# Shaping a nanobody's interface with PurS

The surface this nanobody covers on PurS, a subunit of phosphoribosylformylglycinamidine synthase from Verrucomicrobiota, is built largely from two loops with exposed hydrophobic side chains, flanked by helices and strands. All structures and binding effects described here are inferred by computation, not observed in experiments.

Target sequence: MKFHVVVRPKAAVLDPQGAAVQEAMQHLGMPEVRSVRIGKYLEIEVEGDEAEFEPRLHQLCRDLLSNPVIEDYELRNAEAQGA

Starting nanobody: QVQLVESGGGLVQPGGSLRLSCAASGFLSDDYIHSWVRQAPGEGFEWVSSIYRRDRRYDGDSAKGRFTTSRDDAKNTLYLQMSNLQPEDTGVYYCATLEVRSILNQFTSWGQGTQVTVSS

Structure prediction before any mutation:
């Protein structure tokens, strides 16, 4: 089974890497840049085809792949219809 | 592994002020982002504010304009100066750290928390 996870910082909140990129873009000729937000995109392959893989991945998204205090995640089964 | 101890909580009337402290067992470092997080009774955790180095402050919506985070490297202590406190600010306030180079952005250390109660 194949899954995609997107992890984004919560709105208006902690993103030091985004702030560093914003400053770099301003220094390199775009002083108009007001905000840069950086997220993570994970492509996950799981051996097998079990219905319980999705709830188990949701638990890992909450406990490992994101920090729910400062981030939001989205999990999608990329092969749900055509696998 | 940084150990963190919060203090300075207490009972305060609406509109009042408190200063929370977070004593760190190791040196405060530019390798970490230091955060204040709170939990109201029966609620999940809410990010309050963070500081990276001495000059990069990040405030949540609840903190903007009312709370100021700072660090004192000589004392290895983080501060949260809270003003104009309201009953919805009631909760347990924690300090927490994450490593700047962390890919997964997990808090690696948490304090035990200090209670803030705002009541009329």
């Amino acid at each position: 089974m194949k899954f995609h996870v997107v992890v984004r910082p919560k709105a208006a909140v902690l993103d030091p890497q985004g702030a560093a990129v914003q400053e770099a873009m301003q220094h390199l000729g775009m002083p108009e840049v007001r905000s840069v937000r950086i997220g993570k995109y994970l492509e996950i392959e799981v051996e097998g085809d079990e219905a319980e893989f999705e709830p188990r991945l949701h638990q890992l998204c909450r406990d490992l792949l994101s920090n729910p205090v400062i981030e939001d995640y989205e999990l999608r089964n990329a092969e749900a219809q055509g696998a | 592994q940084v150990q963190l101890v919060e203090s300075g909580g207490g009972l305060v009337q609406p509109g009042g002020s408190l200063r929370l402290s977070c004593a760190a067992s190791g040196f405060l470092s530019d390798d970490y982002i230091h955060s204040w997080v709170r939990q109201a009774p029966g609620e999940g955790f809410e990010w309050v504010s963070s500081i990276y180095r001495r000059d990069r402050r990040y405030d949540g919506d609840s903190a903007k304009g009312r709370f100021t985070t700072s660090r004192d490297d000589a004392k290895n202590t983080l501060y949260l100066q809270m003003s104009n406190l309201q009953p919805e600010d009631t909760g347990v306030y924690y300090c927490a750290t994450l490593e700047v180079r962390s890919i997964l952005n997990q808090f690696t250390s948490w304090g035990q928390g200090t209670q803030v109660t705002v009541s009329s």

Residues are numbered sequentially along each chain, not by an antibody scheme, and substitutions always belong to the binder. In the starting design, binder Ile33, Trp47 and Tyr58 cover the target's Leu14, while framework Val37 and Phe45 meet target Val69. CDR3 hydrogen-bonds to target Gln17, Lys40 and the stretch from Leu64 to Glu71. Each mutant is made from the current lead, the best design so far, and compared with it.

## CDR3 and the Leu64 helix

After Y52M, R56T and Q106L, the binder is predicted to bind more loosely. Binder Tyr52 only grazes target Pro16, but Arg56 forms a salt bridge with target Glu23, and Gln106 hydrogen-bonds to the backbone of target Leu64 and Ser66. Threonine and leucine cannot reproduce those bonds, which may matter here. The mutant cannot be placed reliably on the target, so its new contacts are unknown.

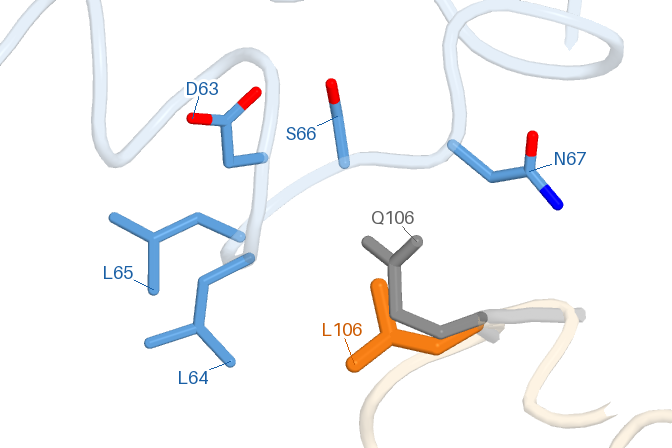
Q106L beside target Asp63 to Asn67, with the old side chain gray, the new one orange and target residues blue. The close-ups each come from a single predicted structure, whose polar contacts are dashed; some don't hold up in repeat predictions, and the text doesn't count them.

The modelled complex bearing S50Q, L104M and Q106L is likely looser than with the current lead. Binder Ser50 hardly reaches target Leu14, while Leu104 rests against target Leu64 and Leu65. Methionine keeps position 104 hydrophobic, but the amide at 106 is again removed, and no dependable binding geometry emerges.

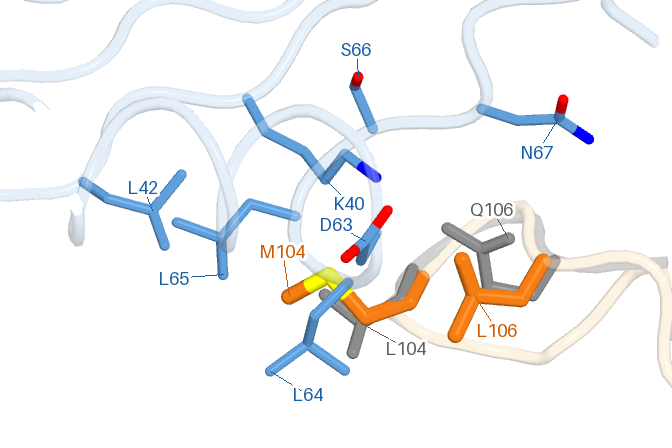
L104M and Q106L near target Lys40, Leu64, Leu65 and Asn67.

When only S50Q and Q106L are introduced, predicted binding is weakened, again with an uncertain placement. L104M is therefore not needed for the loss. One reading is that, in this background, nothing makes up for the hydrogen bonds of binder Gln106.

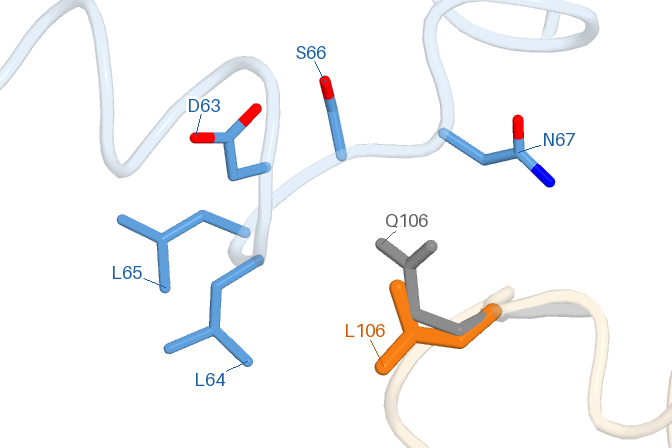
Q106L alongside target Leu64, Ser66 and Asn67.

Per the model, I33L, S50I and F107E together probably lower affinity. Binder Ile33 in CDR1 lies against target Leu14 and Pro16, and Phe107 covers target Asn67 and Val69. The first two substitutions reshape the surface facing Leu14, and the third puts a charge where a ring meets a hydrophobic side chain. With no trustworthy model of the complex, any of them could be responsible.

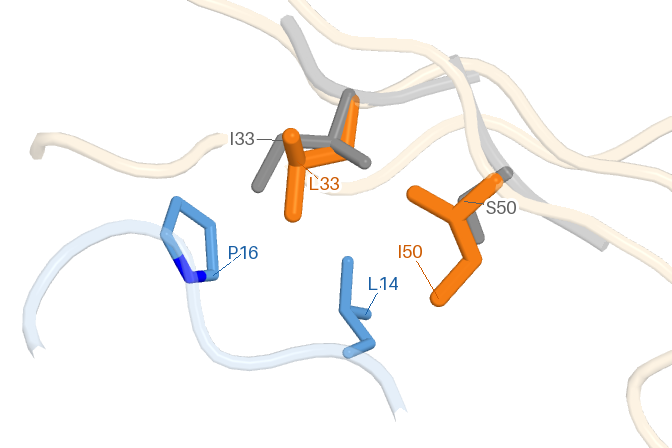
I33L and S50I near target Leu14 and Pro16, with the mutant laid onto the earlier design's pose.

After I103E, Q106N and F107S, the binder is expected to bind more loosely, and its position is unresolved. Binder Ile103 bonds to target Lys40 through its backbone, which glutamate could in principle also do. Asparagine shortens the reach of the amide at 106, however, and serine gives up most of the surface that covers target Val69.

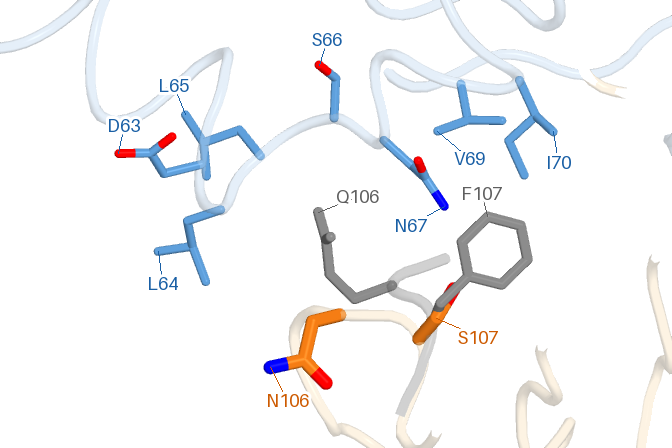
Q106N and F107S near target Leu64, Asn67 and Val69, with the mutant laid onto the earlier design's pose.

## CDR2 and the Leu14 loop

The complex bearing S50Q, Y58S and Q106L is predicted to be tighter than with the current lead. Binder Gln50 now lies against target Leu14 and hydrogen-bonds to its backbone. Ser58 keeps the Leu14 contact that tyrosine made and adds a hydrogen bond to the backbone of target Ala12. Leu106 trades glutamine's bonds for hydrophobic contact with target Leu64. Elsewhere, binder Val100 gains contact with target Pro16, and binder Leu104 loses its backbone bond to target Lys40.

This mutant becomes the current lead. Because S50Q and Q106L fared worse as a pair, Y58S makes the difference in this background. Removing the ring may give Gln50 room to reach the loop, a reminder that a substitution's value depends on its neighbors.

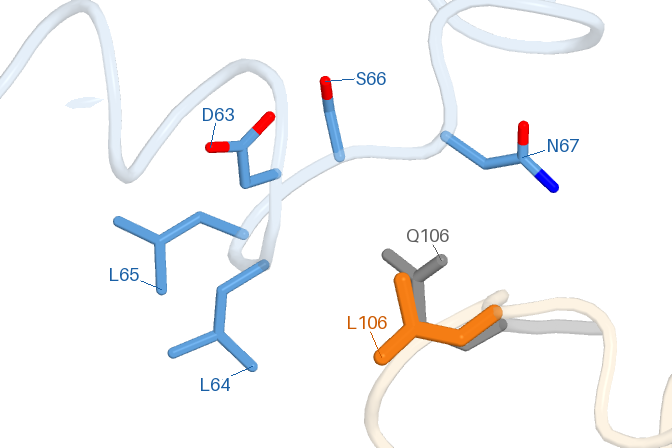
Q106L next to target Asp63, Leu64 and Asn67.

When R56T and L98Q are introduced, predicted binding is improved, and both are carried forward. In the lead they modify, binder Arg56 no longer shows its salt bridge and merely brushes target Leu14 and Ala19. The compact Thr56 settles against Leu14, plausibly using its methyl group. Binder position 98 skims target Ile70 as either leucine or glutamine. The contacts point toward Thr56, but neither substitution is tested alone.

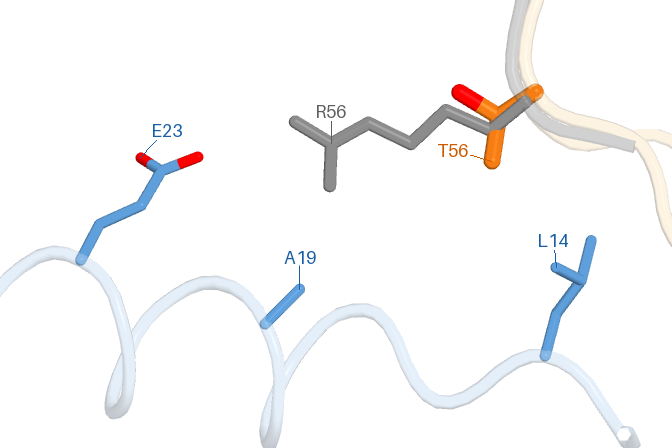
R56T among target Leu14, Ala19 and Glu23.

## Contacts around Pro16, Lys40 and Leu65

Per the model, Y52M, R57K and L104M probably do not alter affinity, so the current lead stays. Binder Met52 touches target Pro16 as tyrosine does, and Lys57 is as marginal to target Leu14 as arginine. Met104 shifts that position's contact from target Leu64 to Leu65, while binder Val100 loses its backbone bond to target Gln17. Similar contacts are mostly exchanged for one another.

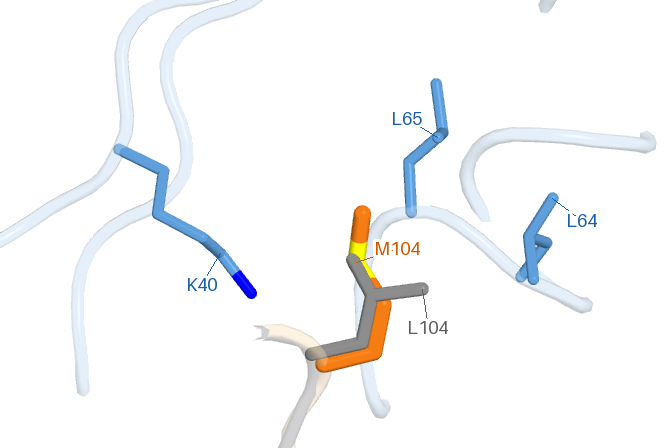
L104M near target Lys40, Leu64 and Leu65.

After Q50S, S58Y and V100E, the binder is predicted to bind much more loosely and has no well-defined placement. The two reversions remove the side chains that hydrogen-bond to the backbone of target Leu14 and Ala12. Glutamate also puts a charge where binder Val100 meets the nonpolar ring of target Pro16. Both changes could contribute.

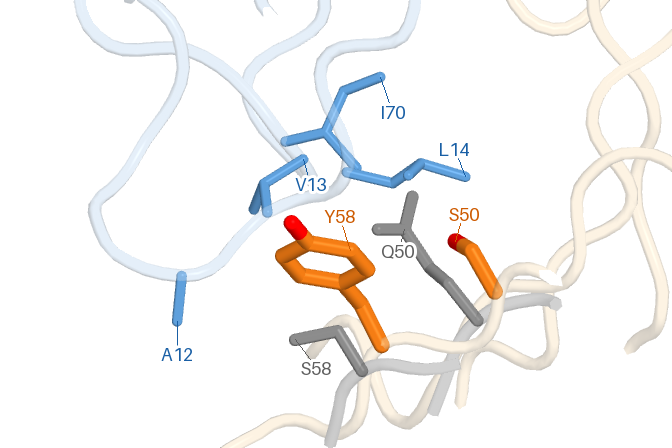
S58Y and Q50S beside target Ala12, Val13 and Leu14.

The modelled complex bearing V100T and L104M is likely no different in strength from that of the current lead, which is kept. Binder Thr100 only grazes target Pro16 and Gln17, losing valine's close contact and backbone bond. Met104 leaves target Leu64 for Lys40 and Leu65, so a gain there may offset a loss at 100.

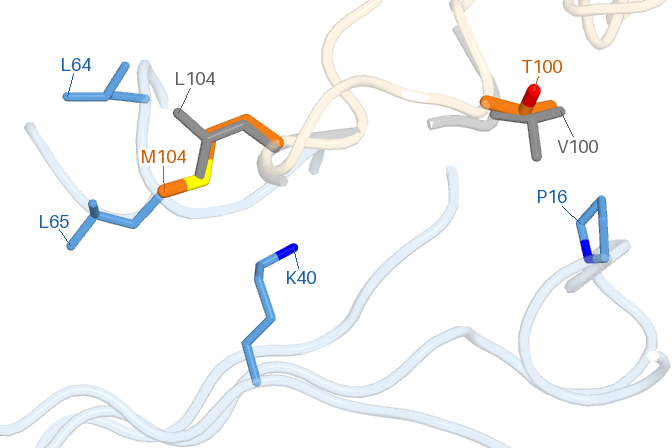
L104M and V100T with target Pro16, Lys40, Leu64 and Leu65.

When I33Y, Q50W and F107Y are introduced, predicted binding is greatly weakened. All three enlarge side chains that already touch the target: binder Ile33 and Gln50 at target Leu14, and Phe107 at target Asn67, Val69 and Ile70. Crowding and the loss of glutamine's hydrogen bond are plausible causes, though the complex is too uncertain to show either.

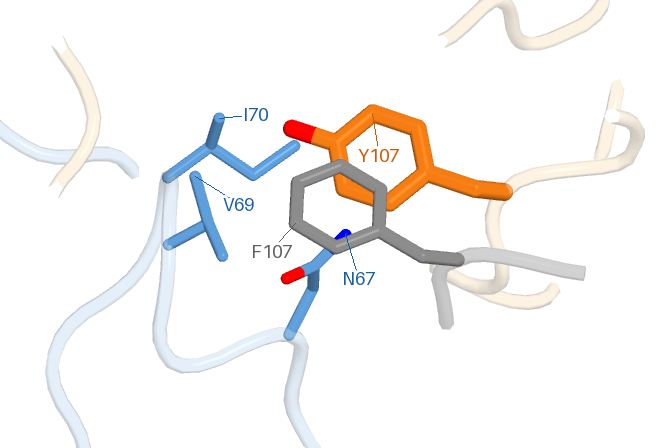
F107Y facing target Asn67, Val69 and Ile70.

Per the model, Y52M with L104M probably leaves affinity unchanged, and neither is adopted. Binder Met52 again preserves contact with target Pro16, and Met104 again swaps target Leu64 for Leu65. Both sites appear to tolerate a flexible hydrophobic side chain.

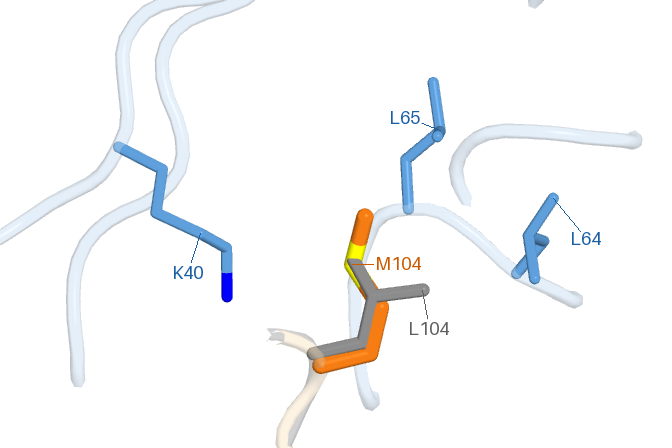
L104M beside target Leu64, Leu65 and Lys40.

After R57K, E99D and L104M, the binder is predicted to bind tighter, and this mutant becomes the current lead. Binder Met104 moves from target Leu64 to Leu65 and Lys40, whose long aliphatic stem can suit methionine. Binder Lys57 remains peripheral, position 99 has no steady target contact before or after, and binder Val100 loses its contact with target Pro16. The contacts do not explain the gain. Only E99D is new, and it might act through the shape of CDR3, but it is not isolated.

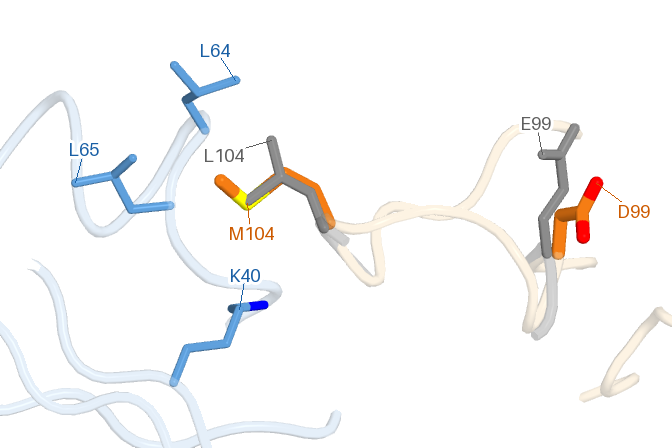
L104M and E99D, with target Lys40, Leu64 and Leu65.

## The hydrophobic patches at Leu64, Val69 and Leu14

The complex bearing Y52D and L106M is expected to be looser than with the current lead. Binder Asp52 only skims target Leu14 and Pro16, where tyrosine sits firmly on the proline. Met106 brushes target Asp63, Leu64 and Asn67 without leucine's close fit to Leu64. Binder Thr56 also loses target Leu14, although Val100 regains target Pro16. Thinner hydrophobic contact on both sides may account for the decline.

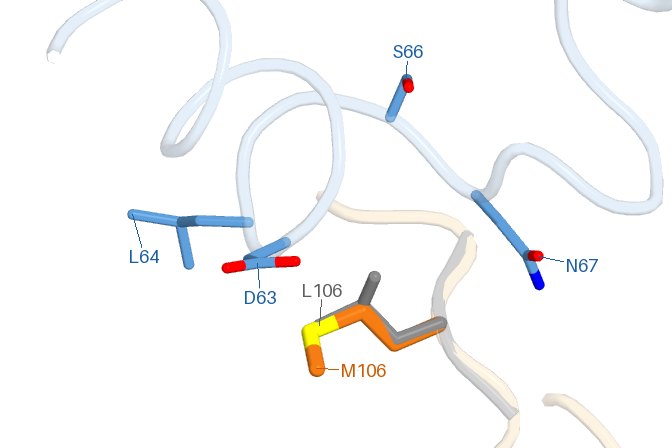
L106M near target Asp63, Leu64, Ser66 and Asn67.

When Q50W, T56L and N105K are introduced, predicted binding is sharply weakened, and no reliable placement is found. Binder Gln50 and Thr56, both against target Leu14, give way to bulkier residues. Binder Asn105 bonds to target Glu71 and, through a backbone hydrogen bond, to Asn67. Lysine might seem a good partner for Glu71, but any such attraction does not rescue this combination.

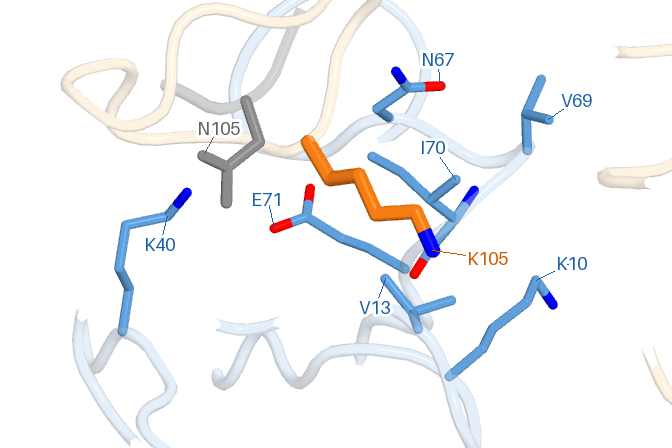
N105K near target Lys40, Asn67 and Glu71, with the mutant laid onto the earlier design's pose.

Per the model, S58I, L106D and F107T probably lower affinity a great deal. Isoleucine lacks the hydroxyl that binder Ser58 can offer the backbone of target Ala12. Aspartate puts a charge beside target Leu64, and threonine is too short to replace the ring over target Val69 and Ile70. These remain inferences, since the mutant's placement is unclear.

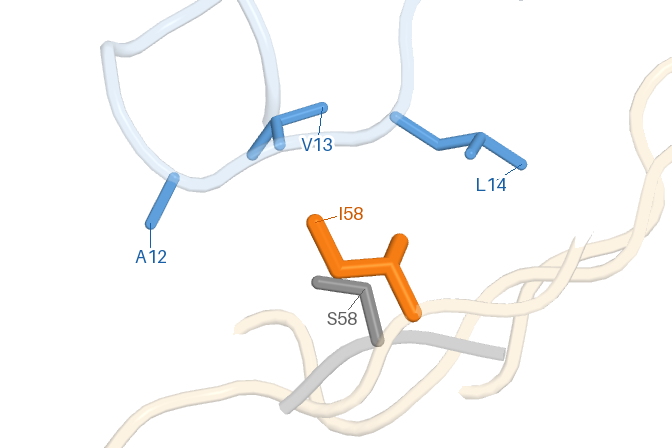
S58I beside target Ala12, Val13 and Leu14.

After L106I and F107N, the binder is predicted to bind far more loosely, again without a credible bound position. Isoleucine keeps binder position 106 hydrophobic but branches closer to the backbone, which may alter its fit to target Leu64. Asparagine removes the aromatic cover from target Asn67, Val69 and Ile70. That is the more drastic chemical change, though the two effects cannot be separated.

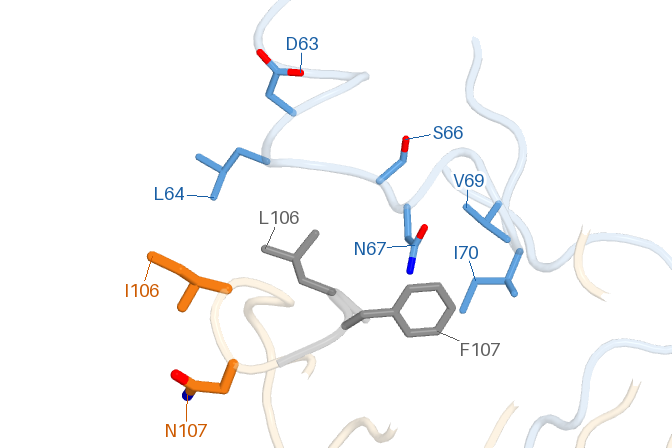
L106I and F107N near target Leu64, Asn67, Val69 and Ile70, with the mutant laid onto the earlier design's pose.

## What the PurS surface asks of a binder

The best design carries S50Q, R56T, R57K, Y58S, L98Q, E99D, L104M and Q106L. It is predicted to bind far better than the starting nanobody, with moderate confidence in the modelled interface.

Final nanobody: QVQLVESGGGLVQPGGSLRLSCAASGFLSDDYIHSWVRQAPGEGFEWVSQIYRRDTKSDGDSAKGRFTTSRDDAKNTLYLQMSNLQPEDTGVYYCATQDVRSIMNLFTSWGQGTQVTVSS

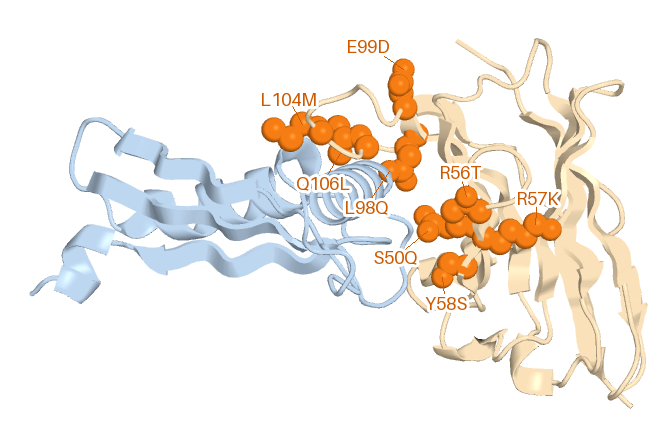
The whole final complex, with the target pale blue, the binder pale orange and side chains that differ from the start as orange spheres.

Around target Leu14, the predictions favor modestly sized side chains that combine close contact with hydrogen bonds to the loop's backbone: binder Gln50 together with Ser58, supported by Thr56 and Ile33. Target Pro16 is best met by a largely nonpolar residue at binder position 52, either tyrosine or methionine.

On the other side, they favor hydrophobic cover, with binder Met104 on target Lys40 and Leu65, Leu106 on Leu64, and Phe107 with framework Trp47 and Val37 around Val69 and Ile70. Binder Ile103 and Asn105 supply hydrogen bonds to target Lys40, Asn67 and Glu71. Leu106 fares well only in designs that also carry Gln50 and Ser58.

The predictions argue against tryptophan at 50, acidic residues facing target Pro16, Leu64 or Val69, and replacing binder Phe107. Each of these appears only alongside other substitutions, so they are best treated as combinations and chemistries to be wary of, not as separately established penalties.